Antibody variants against an Azospirillaceae antibiotic biosynthesis monooxygenase

An arginine projects from a helix of this target, the antibiotic biosynthesis monooxygenase from Azospirillaceae, placing a positive charge among largely uncharged neighbours. The starting antibody Fv met it with a glutamate.

Target sequence: MIAQLIRLEVAPELREQALALQQVNVEQTRLEPGCRRFDFAAAKDEPGVYYVWEVFDDQAALAAHYAGAYFQAWRTWMLAQPEGKVVRTRFPIDPLWL

Starting Fv: VH: QVQLQESGPGLVKPSETLSLTCTVSGFSVSDSELHWVRQAPGKGLEWLGVIYDPGPTVYNTPFTSRLTISVDTSKNQFSLKLSSVTAADTAVYYCARPLYKGKDHWGQGTLVTVSS VL: EIVLTQSPDFQSVTPKEKVTITCRASQSIGNLLHWYQQKPDQSPKLLIKHAEESMSGIPSRFSGSGSGTDFTLTINSLEAEDAATYYCQQAGFLPRTFGQGTKLEIK

Predicted complex (target, then binder):
Amino acid sequence: MIAQLIRLEVAPELREQALALQQVNVEQTRLEPGCRRFDFAAAKDEPGVYYVWEVFDDQAALAAHYAGAYFQAWRTWMLAQPEGKVVRTRFPIDPLWL
Amino acid sequence: QVQLQESGPGLVKPSETLSLTCTVSGFSVSDSELHWVRQAPGKGLEWLGVIYDPGPTVYNTPFTSRLTISVDTSKNQFSLKLSSVTAADTAVYYCARPLYKGKDHWGQGTLVTVSS
Amino acid sequence: EIVLTQSPDFQSVTPKEKVTITCRASQSIGNLLHWYQQKPDQSPKLLIKHAEESMSGIPSRFSGSGSGTDFTLTINSLEAEDAATYYCQQAGFLPRTFGQGTKLEIK
């Protein structure tokens, strides 16, 4: 299994578009045969901070996810933003119990 | 300042393996995405593949059996290996980090000629 | 695989005239279309990202438009230094793909 927790911090002017892209990304990713978890949540007391919990079967499942248009739309948009506007922190994890 | 620089042999014999390195400076290869693109003389741009670190490596379909892209974080380098080359693999090879934190960076390119 | 078809393949253009280059995708890519300029013996240079967004430092005479499958690059008063080959690239799918290129020459 391949899993990670991601913290996203999004500048105020970008939040509406970030959420629109992520809503599509979440919906479509959950339909992938190799996706075990893909959850998106807003941090309760931190406006513009979001958490993503994702779990995939293996490297082949992860590659299939990266090839998806909905993931590429999110990633291409995110990476095109000026430095500091979308801050992504990745925490690799091993799921103990699913 | 971000820089990418391709390096490797300019001449490779048919049936051998083409081996290139992209040395990066001004950013860490960790948490990066790097693409390889080539251009045959007088022809258009051809996307070869991408490596995500962390993440998968994804190759263009015609190259899936011959192409290996890898990363060495200790050397701040990306590598490309293309096996069983023919004259059709003669091209300028580019490494690129497109649209990362609002910036687009390409190496200068390196010509590789496949000839006996 | 997403096929990008550019038109025209080649155009010889008088300075100060308007130039229009089109790119058609074989299926919808939203706005995830980029335009590159490549001069002889140089690396490609990104002009327009996401169909319509100019990169920093790009002359205002360059503009992009379109979404879905049909995209246009416009040069609104061609200058001599704009002689180059122009490529569209889609960033909505893997593998990434480029159009076949449009070569502009100055008359």
């Amino acid at each position: 299994m391949i899993a990670q927790l991601i913290r996203l911090e999004v500048a105020p002017e970008l939040r509406e578009q970030a959420l629109a892209l992520q809503q599509v990304n979440v919906e479509q990713t959950r339909l992938e045969p190799g996706c075990r978890r893909f959850d998106f949540a807003a941090a309760k007391d931190e406006p513009g901070v979001y958490y993503v919990w994702e779990v995939f079967d293996d490297q082949a499942a992860l590659a299939a996810h990266y090839a998806g248009a909905y993931f590429q739309a999110w990633r291409t948009w995110m990476l095109a933003q000026p430095e500091g506007k979308v801050v992504r922190t990745r925490f690799p994890i091993d799921p103990l119990w699913l | 300042q971000v820089q990418l620089q391709e390096s490797g042999p300019g001449l490779v014999k048919p049936s051998e393996t083409l081996s290139l390195t992209c040395t990066v400076s001004g950013f860490s290869v960790s948490d990066s995405e790097l693409h390889w693109v080539r251009q045959a003389p007088g022809k258009g741009l051809e996307w070869l593949g991408v490596i995500y670190d962390p993440g998968p490596t994804v190759y263009n379909t015609p190259f899936t059996s011959r192409l290996t892209i890898s990363v060495d974080t200790s050397k701040n380098q990306f590598s490309l290996k293309l096996s069983s080359v023919t004259a059709a693999d003669t091209a300028v090879y580019y490494c690129a980090r497109p649209l990362y934190k609002g910036k687009d960076h390409w190496g200068q390119g390196t010509l590789v000629t496949v000839s006996s | 695989e997403i096929v990008l078809t550019q038109s025209p393949d080649f155009q010889s253009v008088t300075p100060k005239e308007k130039v229009t280059i089109t790119c058609r995708a074989s299926q919808s890519i939203g706005n995830l279309l980029h335009w590159y300029q490549q001069k002889p013996d140089q690396s490609p240079k990104l002009l327009i990202k996401h169909a319509e967004e100019s990169m920093s430092g790009i002359p205002s005479r360059f503009s992009g438009s379109g979404s879905g499958t049909d995209f246009t690059l416009t040069i609104n008063s061609l200058e001599a230094e704009d002689a180059a080959t122009y490529y569209c690239q889609q960033a909505g799918f893997l593998p990434r793909t480029f159009g076949q290129g449009t070569k502009l020459e100055i008359k």

All the complexes described here were modelled, and every binding outcome is a prediction drawn from those models, with nothing measured. Numbering runs sequentially along each chain. Each variant was compared with the parent, meaning the best design up to that point.

The first variant combined heavy-chain Glu33Trp/Leu99Trp with light-chain Arg96Leu. Glu33 had formed the salt bridge with target Arg75, Leu99 had rested on target Ala80, and Arg96 had hydrogen-bonded to target Gln72. It was predicted to bind far worse. No reliable bound arrangement emerged, so one can only infer that removing polar partners while adding bulky rings was too disruptive.

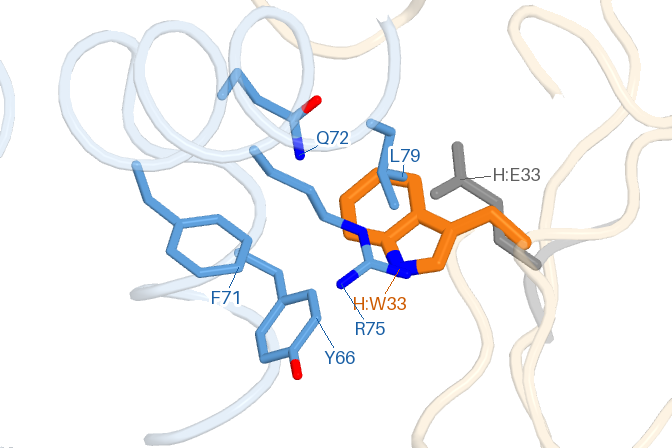
Heavy-chain Glu33Trp overlaid on the parent's pose, with the old side chain gray, the new one orange and target residues, including Tyr66 and Arg75, blue. Throughout, dashed lines are the polar contacts of just the one model drawn; a bond that most other predictions lack is treated as absent in the text.

Heavy-chain Tyr52Lys came with light-chain Leu94Val. The tyrosine had lain against target Tyr66 and Arg75 and hydrogen-bonded to Gln72, while the leucine had touched target Ala67 and Gln72. The modelled interface deteriorated sharply, and the antibody could not be placed with confidence. A lysine beside target Arg75 may have been repelled, though the smaller valine could also have contributed.

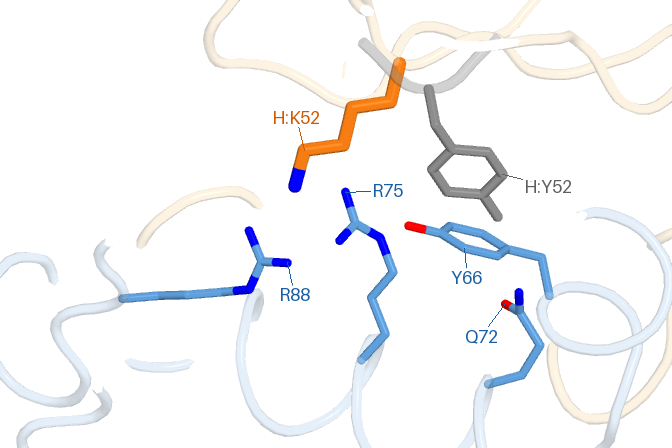
Heavy-chain Tyr52Lys overlaid on the parent's pose, near target Tyr66, Gln72, Arg75 and Arg88.

Heavy-chain Glu33Asp/Lys101Asn shortened the acid paired with target Arg75 and replaced a lysine that touched target Glu83 and bonded, backbone to backbone, with Leu79. This variant was predicted to bind far better and became the parent. Those contacts all persisted, and heavy-chain Gly102 gained a backbone hydrogen bond with target Ala80. Shorter side chains may have let the loops settle closer, but neither mutation was tested alone.

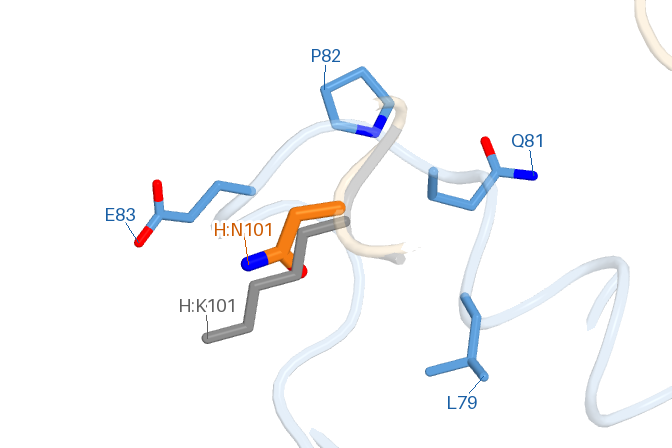
Heavy-chain Lys101Asn beside target Leu79, Gln81, Pro82 and Glu83.

Heavy-chain Pro54Thr changed a CDR-H2 proline that leaned on target Arg90. The modelled interface improved greatly, and the mutation was kept. Thr54 still touched Arg90 and added a hydrogen bond to target Tyr66, while neighbouring heavy-chain Asp53 gained salt bridges with target Arg75, Arg88 and Arg90. Removing the rigid proline probably let the loop present its acid to this basic cluster. That apparently outweighed losing the recent Gly102 bond and the contact between heavy-chain Tyr52 and target Arg75.

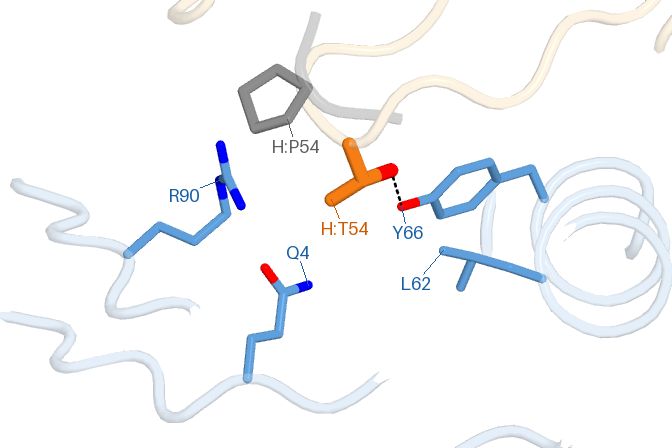
Heavy-chain Pro54Thr among target Gln4, Leu62, Tyr66 and Arg90.

Next, heavy-chain Asp53Tyr replaced that acid, and light-chain Lys49Leu replaced a framework lysine bonded to the backbone of target Ala80. Predicted binding was much worse. Tyr53 lay against the target arginines and hydrogen-bonded to Arg88, Leu49 hardly reached Ala80, and light-chain Arg96 lost a bond to target Thr76. A neutral ring was probably a poor substitute for the charge, although the lysine's loss may share the blame.

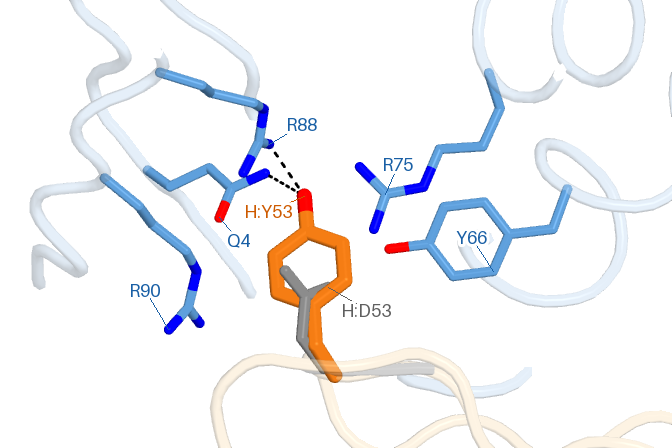
Heavy-chain Asp53Tyr facing target Arg75, Arg88 and Arg90.

Heavy-chain Thr54Arg/Leu99Asn/Gly102Ala altered the threonine bonded to target Tyr66, the leucine on target Ala80, and the glycine whose backbone paired with target Leu79 and Gln81. The modelled interface deteriorated severely. Arg54 and Ala102 held no consistent contact, Asn99 only grazed target Leu79, and heavy-chain Asp53 lost its bridge to target Arg90. Added positive charge near the arginines and a disturbed CDR-H3 backbone are both plausible causes.

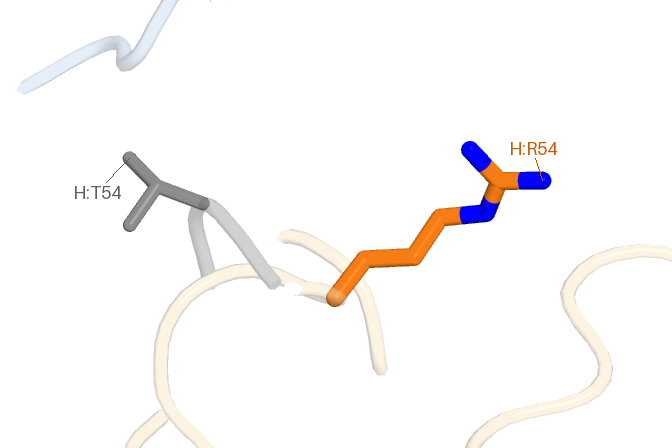
Heavy-chain Thr54Arg with the parent overlaid on the new pose and no target residue near enough to draw.

Heavy-chain Gly102Ile changed the same glycine, alongside light-chain Leu94Glu, where the leucine touched target Gln72. The pair was predicted to bind far worse. Ile102 contacted target Gln81 and Pro82 but lacked the glycine's backbone bonds. Glu94 hydrogen-bonded to target Gln72, while light-chain Arg96 lost its bonds to target Gln72 and Thr76. The new contacts seem to have displaced more useful ones.

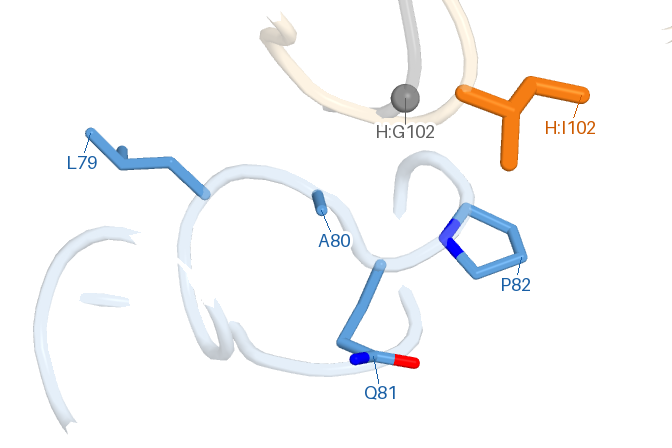
Heavy-chain Gly102Ile beside target Leu79, Ala80, Gln81 and Pro82.

Heavy-chain Pro56Leu/Gly102Trp paired another replacement of that glycine with one at a proline lying on target Gln59, Leu62, Ala63 and Tyr66. The modelled interface deteriorated. Leu56 kept all but the Gln59 contact. Trp102 bonded to the backbone of target Ala80 in place of Leu79 and Gln81, and light-chain Lys49 and Arg96 lost their bonds to target Ala80 and Thr76, respectively. Accommodating the large ring may have unsettled these neighbours.

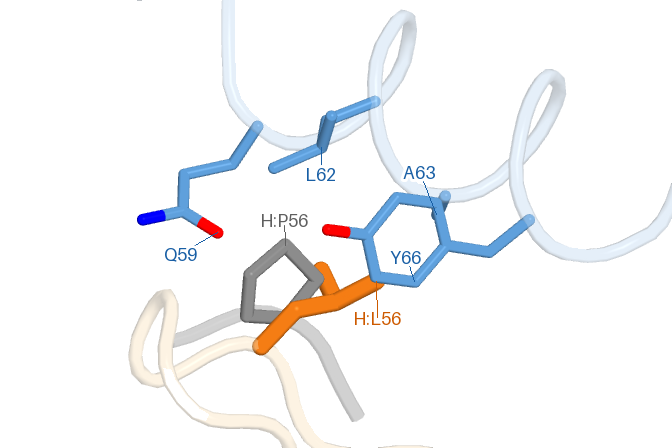
Heavy-chain Pro56Leu against target Gln59, Leu62, Ala63 and Tyr66.

Heavy-chain Tyr100His was combined with light-chain His50Phe. The tyrosine had rested on target Leu79, and the histidine had only skimmed target Thr76, Trp77 and Ala80. This variant was predicted to bind better, and both mutations were carried forward. His100 retained the Leu79 contact, while Phe50 sat firmly against the patch its predecessor had skimmed. A more hydrophobic ring plausibly suited that helix face, though its effect was not isolated.

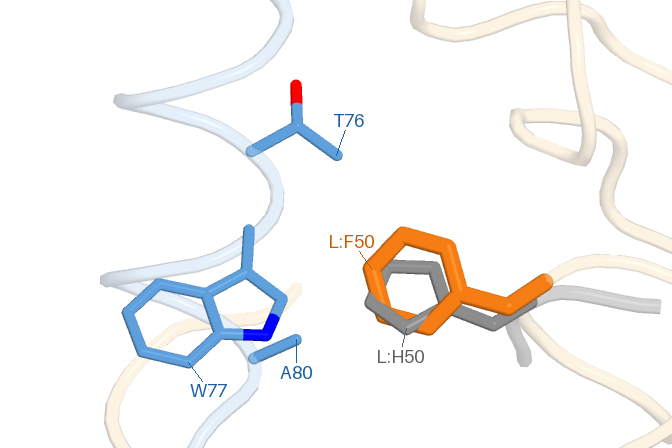
Light-chain His50Phe beside target Thr76, Trp77 and Ala80.

Light-chain Ala91Val/Gly92Tyr enlarged an alanine whose backbone bonded to target Thr76 and a glycine that brushed target Ala69 and Gln72. Predicted binding was essentially unchanged, so the parent stayed. Val91 touched Thr76 and Tyr92 covered Ala69, but the hydrogen bonds to Thr76 from light-chain positions 91 and 96 disappeared. Extra packing and lost polar contacts may have cancelled out.

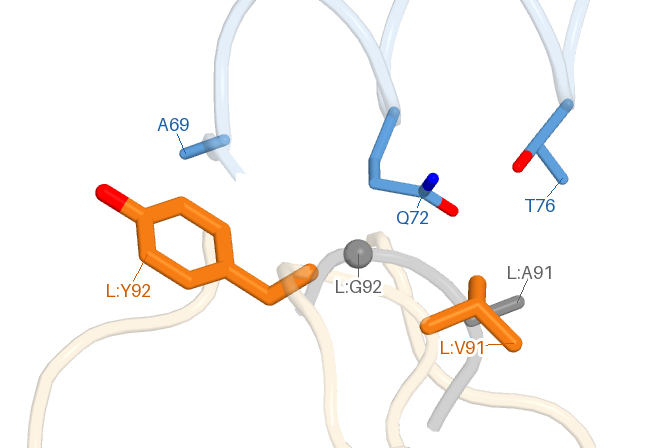
Light-chain Ala91Val/Gly92Tyr near target Ala69, Gln72 and Thr76.

Heavy-chain Gly55Trp/Leu99Val came with light-chain Leu32Trp. The old residues had, respectively, grazed target Gln59, touched target Ala80 and touched target Ala73. The modelled interface became much poorer. Val99 kept its contact and Trp32 additionally reached target Leu21 and Trp77, but Trp55 scarcely met the target. Heavy-chain Asp53 lost its bridges to target Arg75 and Arg88, and heavy-chain Thr54 its bond to target Tyr66, suggesting that CDR-H2 had been distorted or displaced.

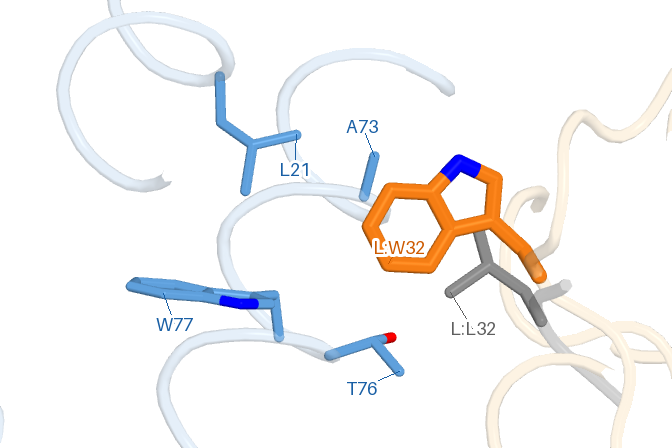
Light-chain Leu32Trp among target Leu21, Ala73, Thr76 and Trp77.

Light-chain Leu94Phe, on its own, enlarged the leucine lying against target Gln72. It was predicted to bind far worse. Phe94 kept that contact and also reached target Tyr66 and Ala67, so the contacts do not explain the drop. The rigid ring may simply have fitted the space poorly.

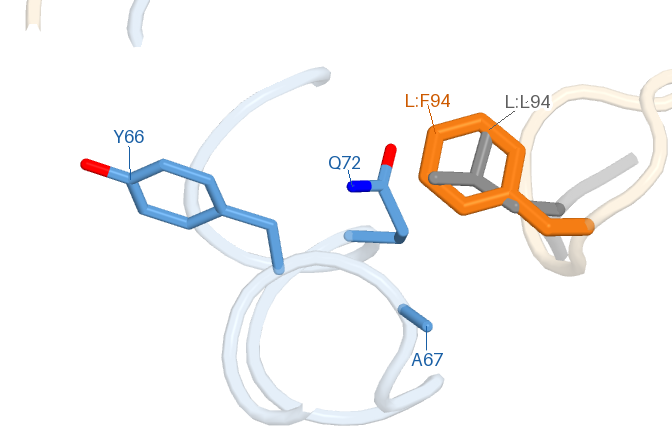
Light-chain Leu94Phe beside target Tyr66, Ala67 and Gln72.

Heavy-chain Asp53Gln/His100Leu and light-chain Gly92Gln changed the acid at the arginine cluster, the histidine on target Leu79 and the glycine near target Ala69. Predicted binding fell steeply. Gln53 made only glancing contact with the arginines, and heavy-chain Gly102 lost its bond to target Leu79. Leu100 still touched Leu79, and Gln92 bonded to the Ala69 backbone. As with tyrosine at heavy-chain 53, the missing negative charge is a likely contributor.

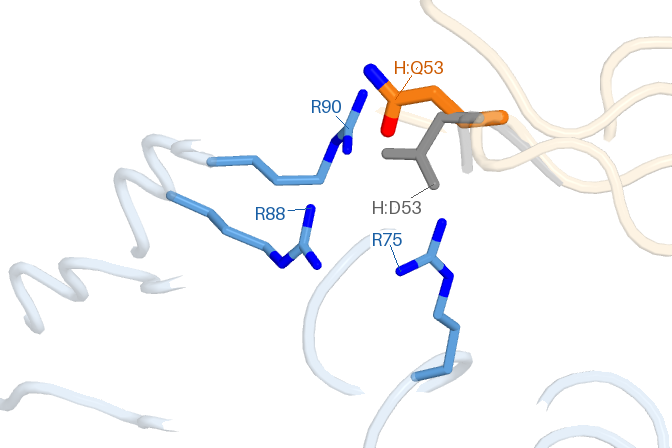
Heavy-chain Asp53Gln facing target Arg75, Arg88 and Arg90.

Light-chain Phe93Leu replaced a ring resting on target Ala69. The modelled interface neither improved nor deteriorated appreciably, and the parent was retained. Leu93 touched target Gly68 as well as Ala69, and light-chain Leu94 gained a backbone bond with target Ala67. This spot apparently did not require an aromatic side chain.

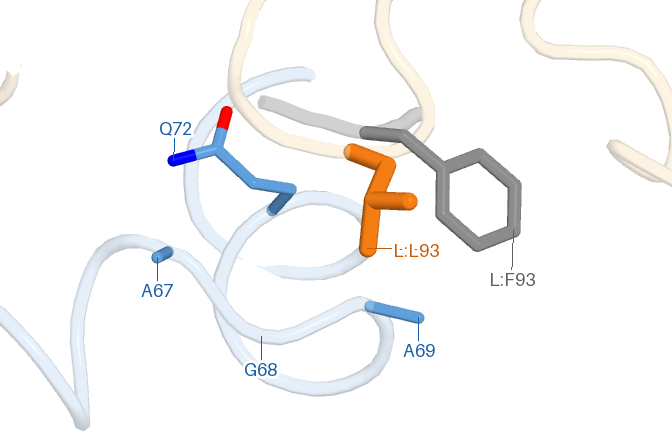
Light-chain Phe93Leu near target Ala67, Gly68, Ala69 and Gln72.

Heavy-chain Tyr52Trp/Leu99Met/His100Ile replaced the tyrosine that touched target Tyr66 and bonded to Gln72, plus the residues on target Ala80 and Leu79. The result was predicted to bind much worse. Each new side chain kept the old packing partner, but Trp52 made no hydrogen bond to Gln72. That hints at a role for the tyrosine hydroxyl, without excluding harm from the other mutations.

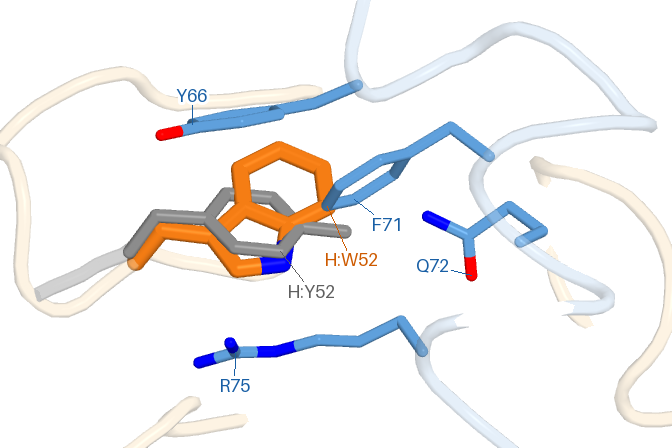
Heavy-chain Tyr52Trp among target Tyr66, Phe71, Gln72 and Arg75.

Heavy-chain Asp33Trp/Tyr52Met was joined by light-chain Arg96Tyr. Asp33 had paired with target Arg75, Tyr52 with target Tyr66 and Gln72, and Arg96 with target Gln72 and Thr76. The modelled interface deteriorated markedly. Trp33 spread over target Tyr66, Phe71, Gln72 and Arg75, and Tyr96 kept only the Gln72 bond. Arg75 lost its bridges to heavy-chain positions 33 and 53, and the hydrogen bonds from heavy-chain 52 and 54 vanished. Broad packing probably could not compensate for that polar network.

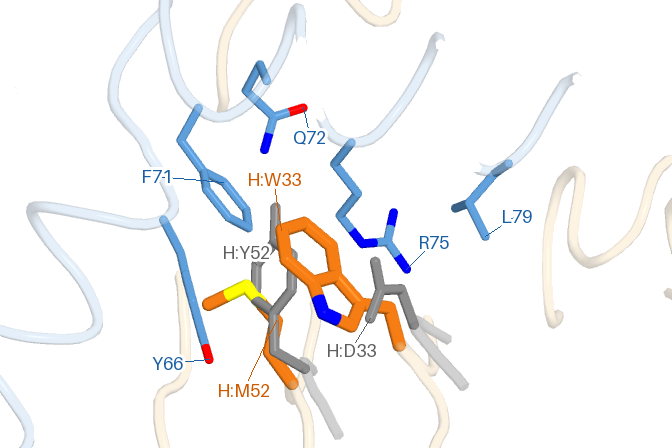
Heavy-chain Asp33Trp/Tyr52Met near target Tyr66, Phe71, Gln72 and Arg75.

Heavy-chain Pro56Val came with light-chain Gly92Tyr/Phe93Leu. In the parent, the proline touched target Leu62, Ala63 and Tyr66, while the glycine brushed target Ala69 and the phenylalanine rested on it. This variant was predicted to bind better and became the parent. Val56 also reached target Gln59, Tyr92 covered Ala69, and Leu93 touched target Gly68 and Ala69, although light-chain Ala91 lost its bond to target Thr76. Both light-chain mutations had appeared in neutral variants, so the gain may reflect either the valine or the combination.

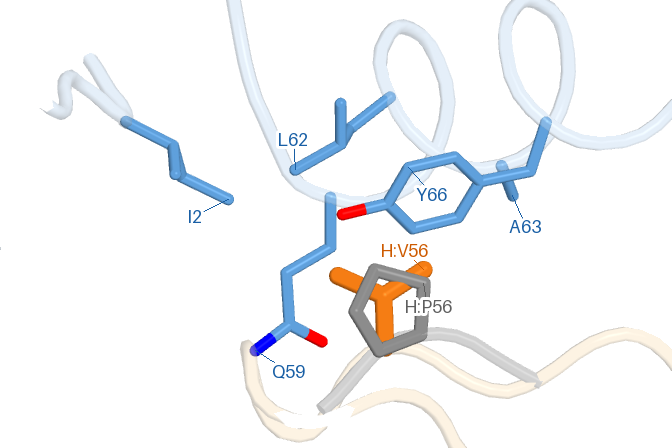
Heavy-chain Pro56Val among target Ile2, Gln59, Leu62, Ala63 and Tyr66.

Heavy-chain Tyr52Leu was paired with light-chain Leu94Asn. The tyrosine had touched target Tyr66 and Phe71 and bonded to Gln72, and the leucine had lain against target Ala67 and Gln72. Predicted binding was worse. Leu52 kept the packing without the hydrogen bond, while Asn94 bonded to Gln72 and the Tyr66 backbone. Farther away, heavy-chain His100 and Gly102 lost their interactions with target Leu79, and light-chain Lys49 its bond to target Ala80, suggesting that the antibody had shifted.

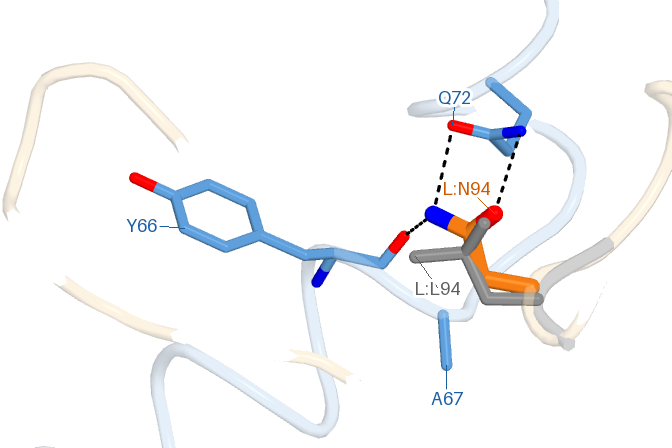
Light-chain Leu94Asn beside target Tyr66, Ala67 and Gln72.

The best design overall carried heavy-chain Glu33Asp/Pro54Thr/Pro56Val/Tyr100His/Lys101Asn and light-chain His50Phe/Gly92Tyr/Phe93Leu. Its interface was modelled with confidence, and it was predicted to bind far better than the starting Fv.

Final Fv: VH: QVQLQESGPGLVKPSETLSLTCTVSGFSVSDSDLHWVRQAPGKGLEWLGVIYDTGVTVYNTPFTSRLTISVDTSKNQFSLKLSSVTAADTAVYYCARPLHNGKDHWGQGTLVTVSS VL: EIVLTQSPDFQSVTPKEKVTITCRASQSIGNLLHWYQQKPDQSPKLLIKFAEESMSGIPSRFSGSGSGTDFTLTINSLEAEDAATYYCQQAYLLPRTFGQGTKLEIK

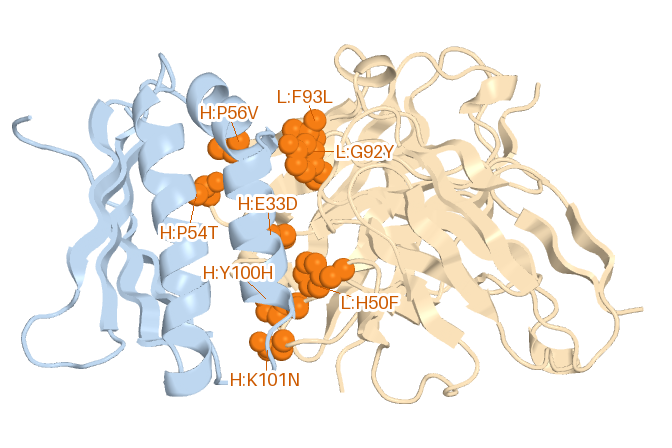
The whole final complex, with the target pale blue, the antibody pale orange and side chains that differ from the start as orange spheres.

Against this target, the predictions favor acids facing the arginine cluster: aspartate at heavy-chain 33 for target Arg75, and at heavy-chain 53 for target Arg75, Arg88 and Arg90. Threonine at heavy-chain 54, bonded to target Tyr66, was the only gain traced to a single mutation. The models also favor keeping heavy-chain Tyr52 and light-chain Arg96 as hydrogen-bond partners for target Gln72, and heavy-chain Asn101 and Gly102, with light-chain Lys49, along the target backbone from Leu79 to Gln81.

Around that polar core, they favor well-fitted hydrophobic side chains: valine at heavy-chain 56, leucine at heavy-chain 99 and light-chain 94, and phenylalanine at light-chain 50. Light-chain 92 and 93 appeared more tolerant. The predictions argue against neutralizing the acids, adding positive charge near the arginines, giving heavy-chain 102 a side chain, or putting phenylalanine at light-chain 94, though all but the last warning rest on combined mutations. Bulkier residues often touched more of the target, yet variants that gave up salt bridges for that bulk were consistently predicted to bind worse.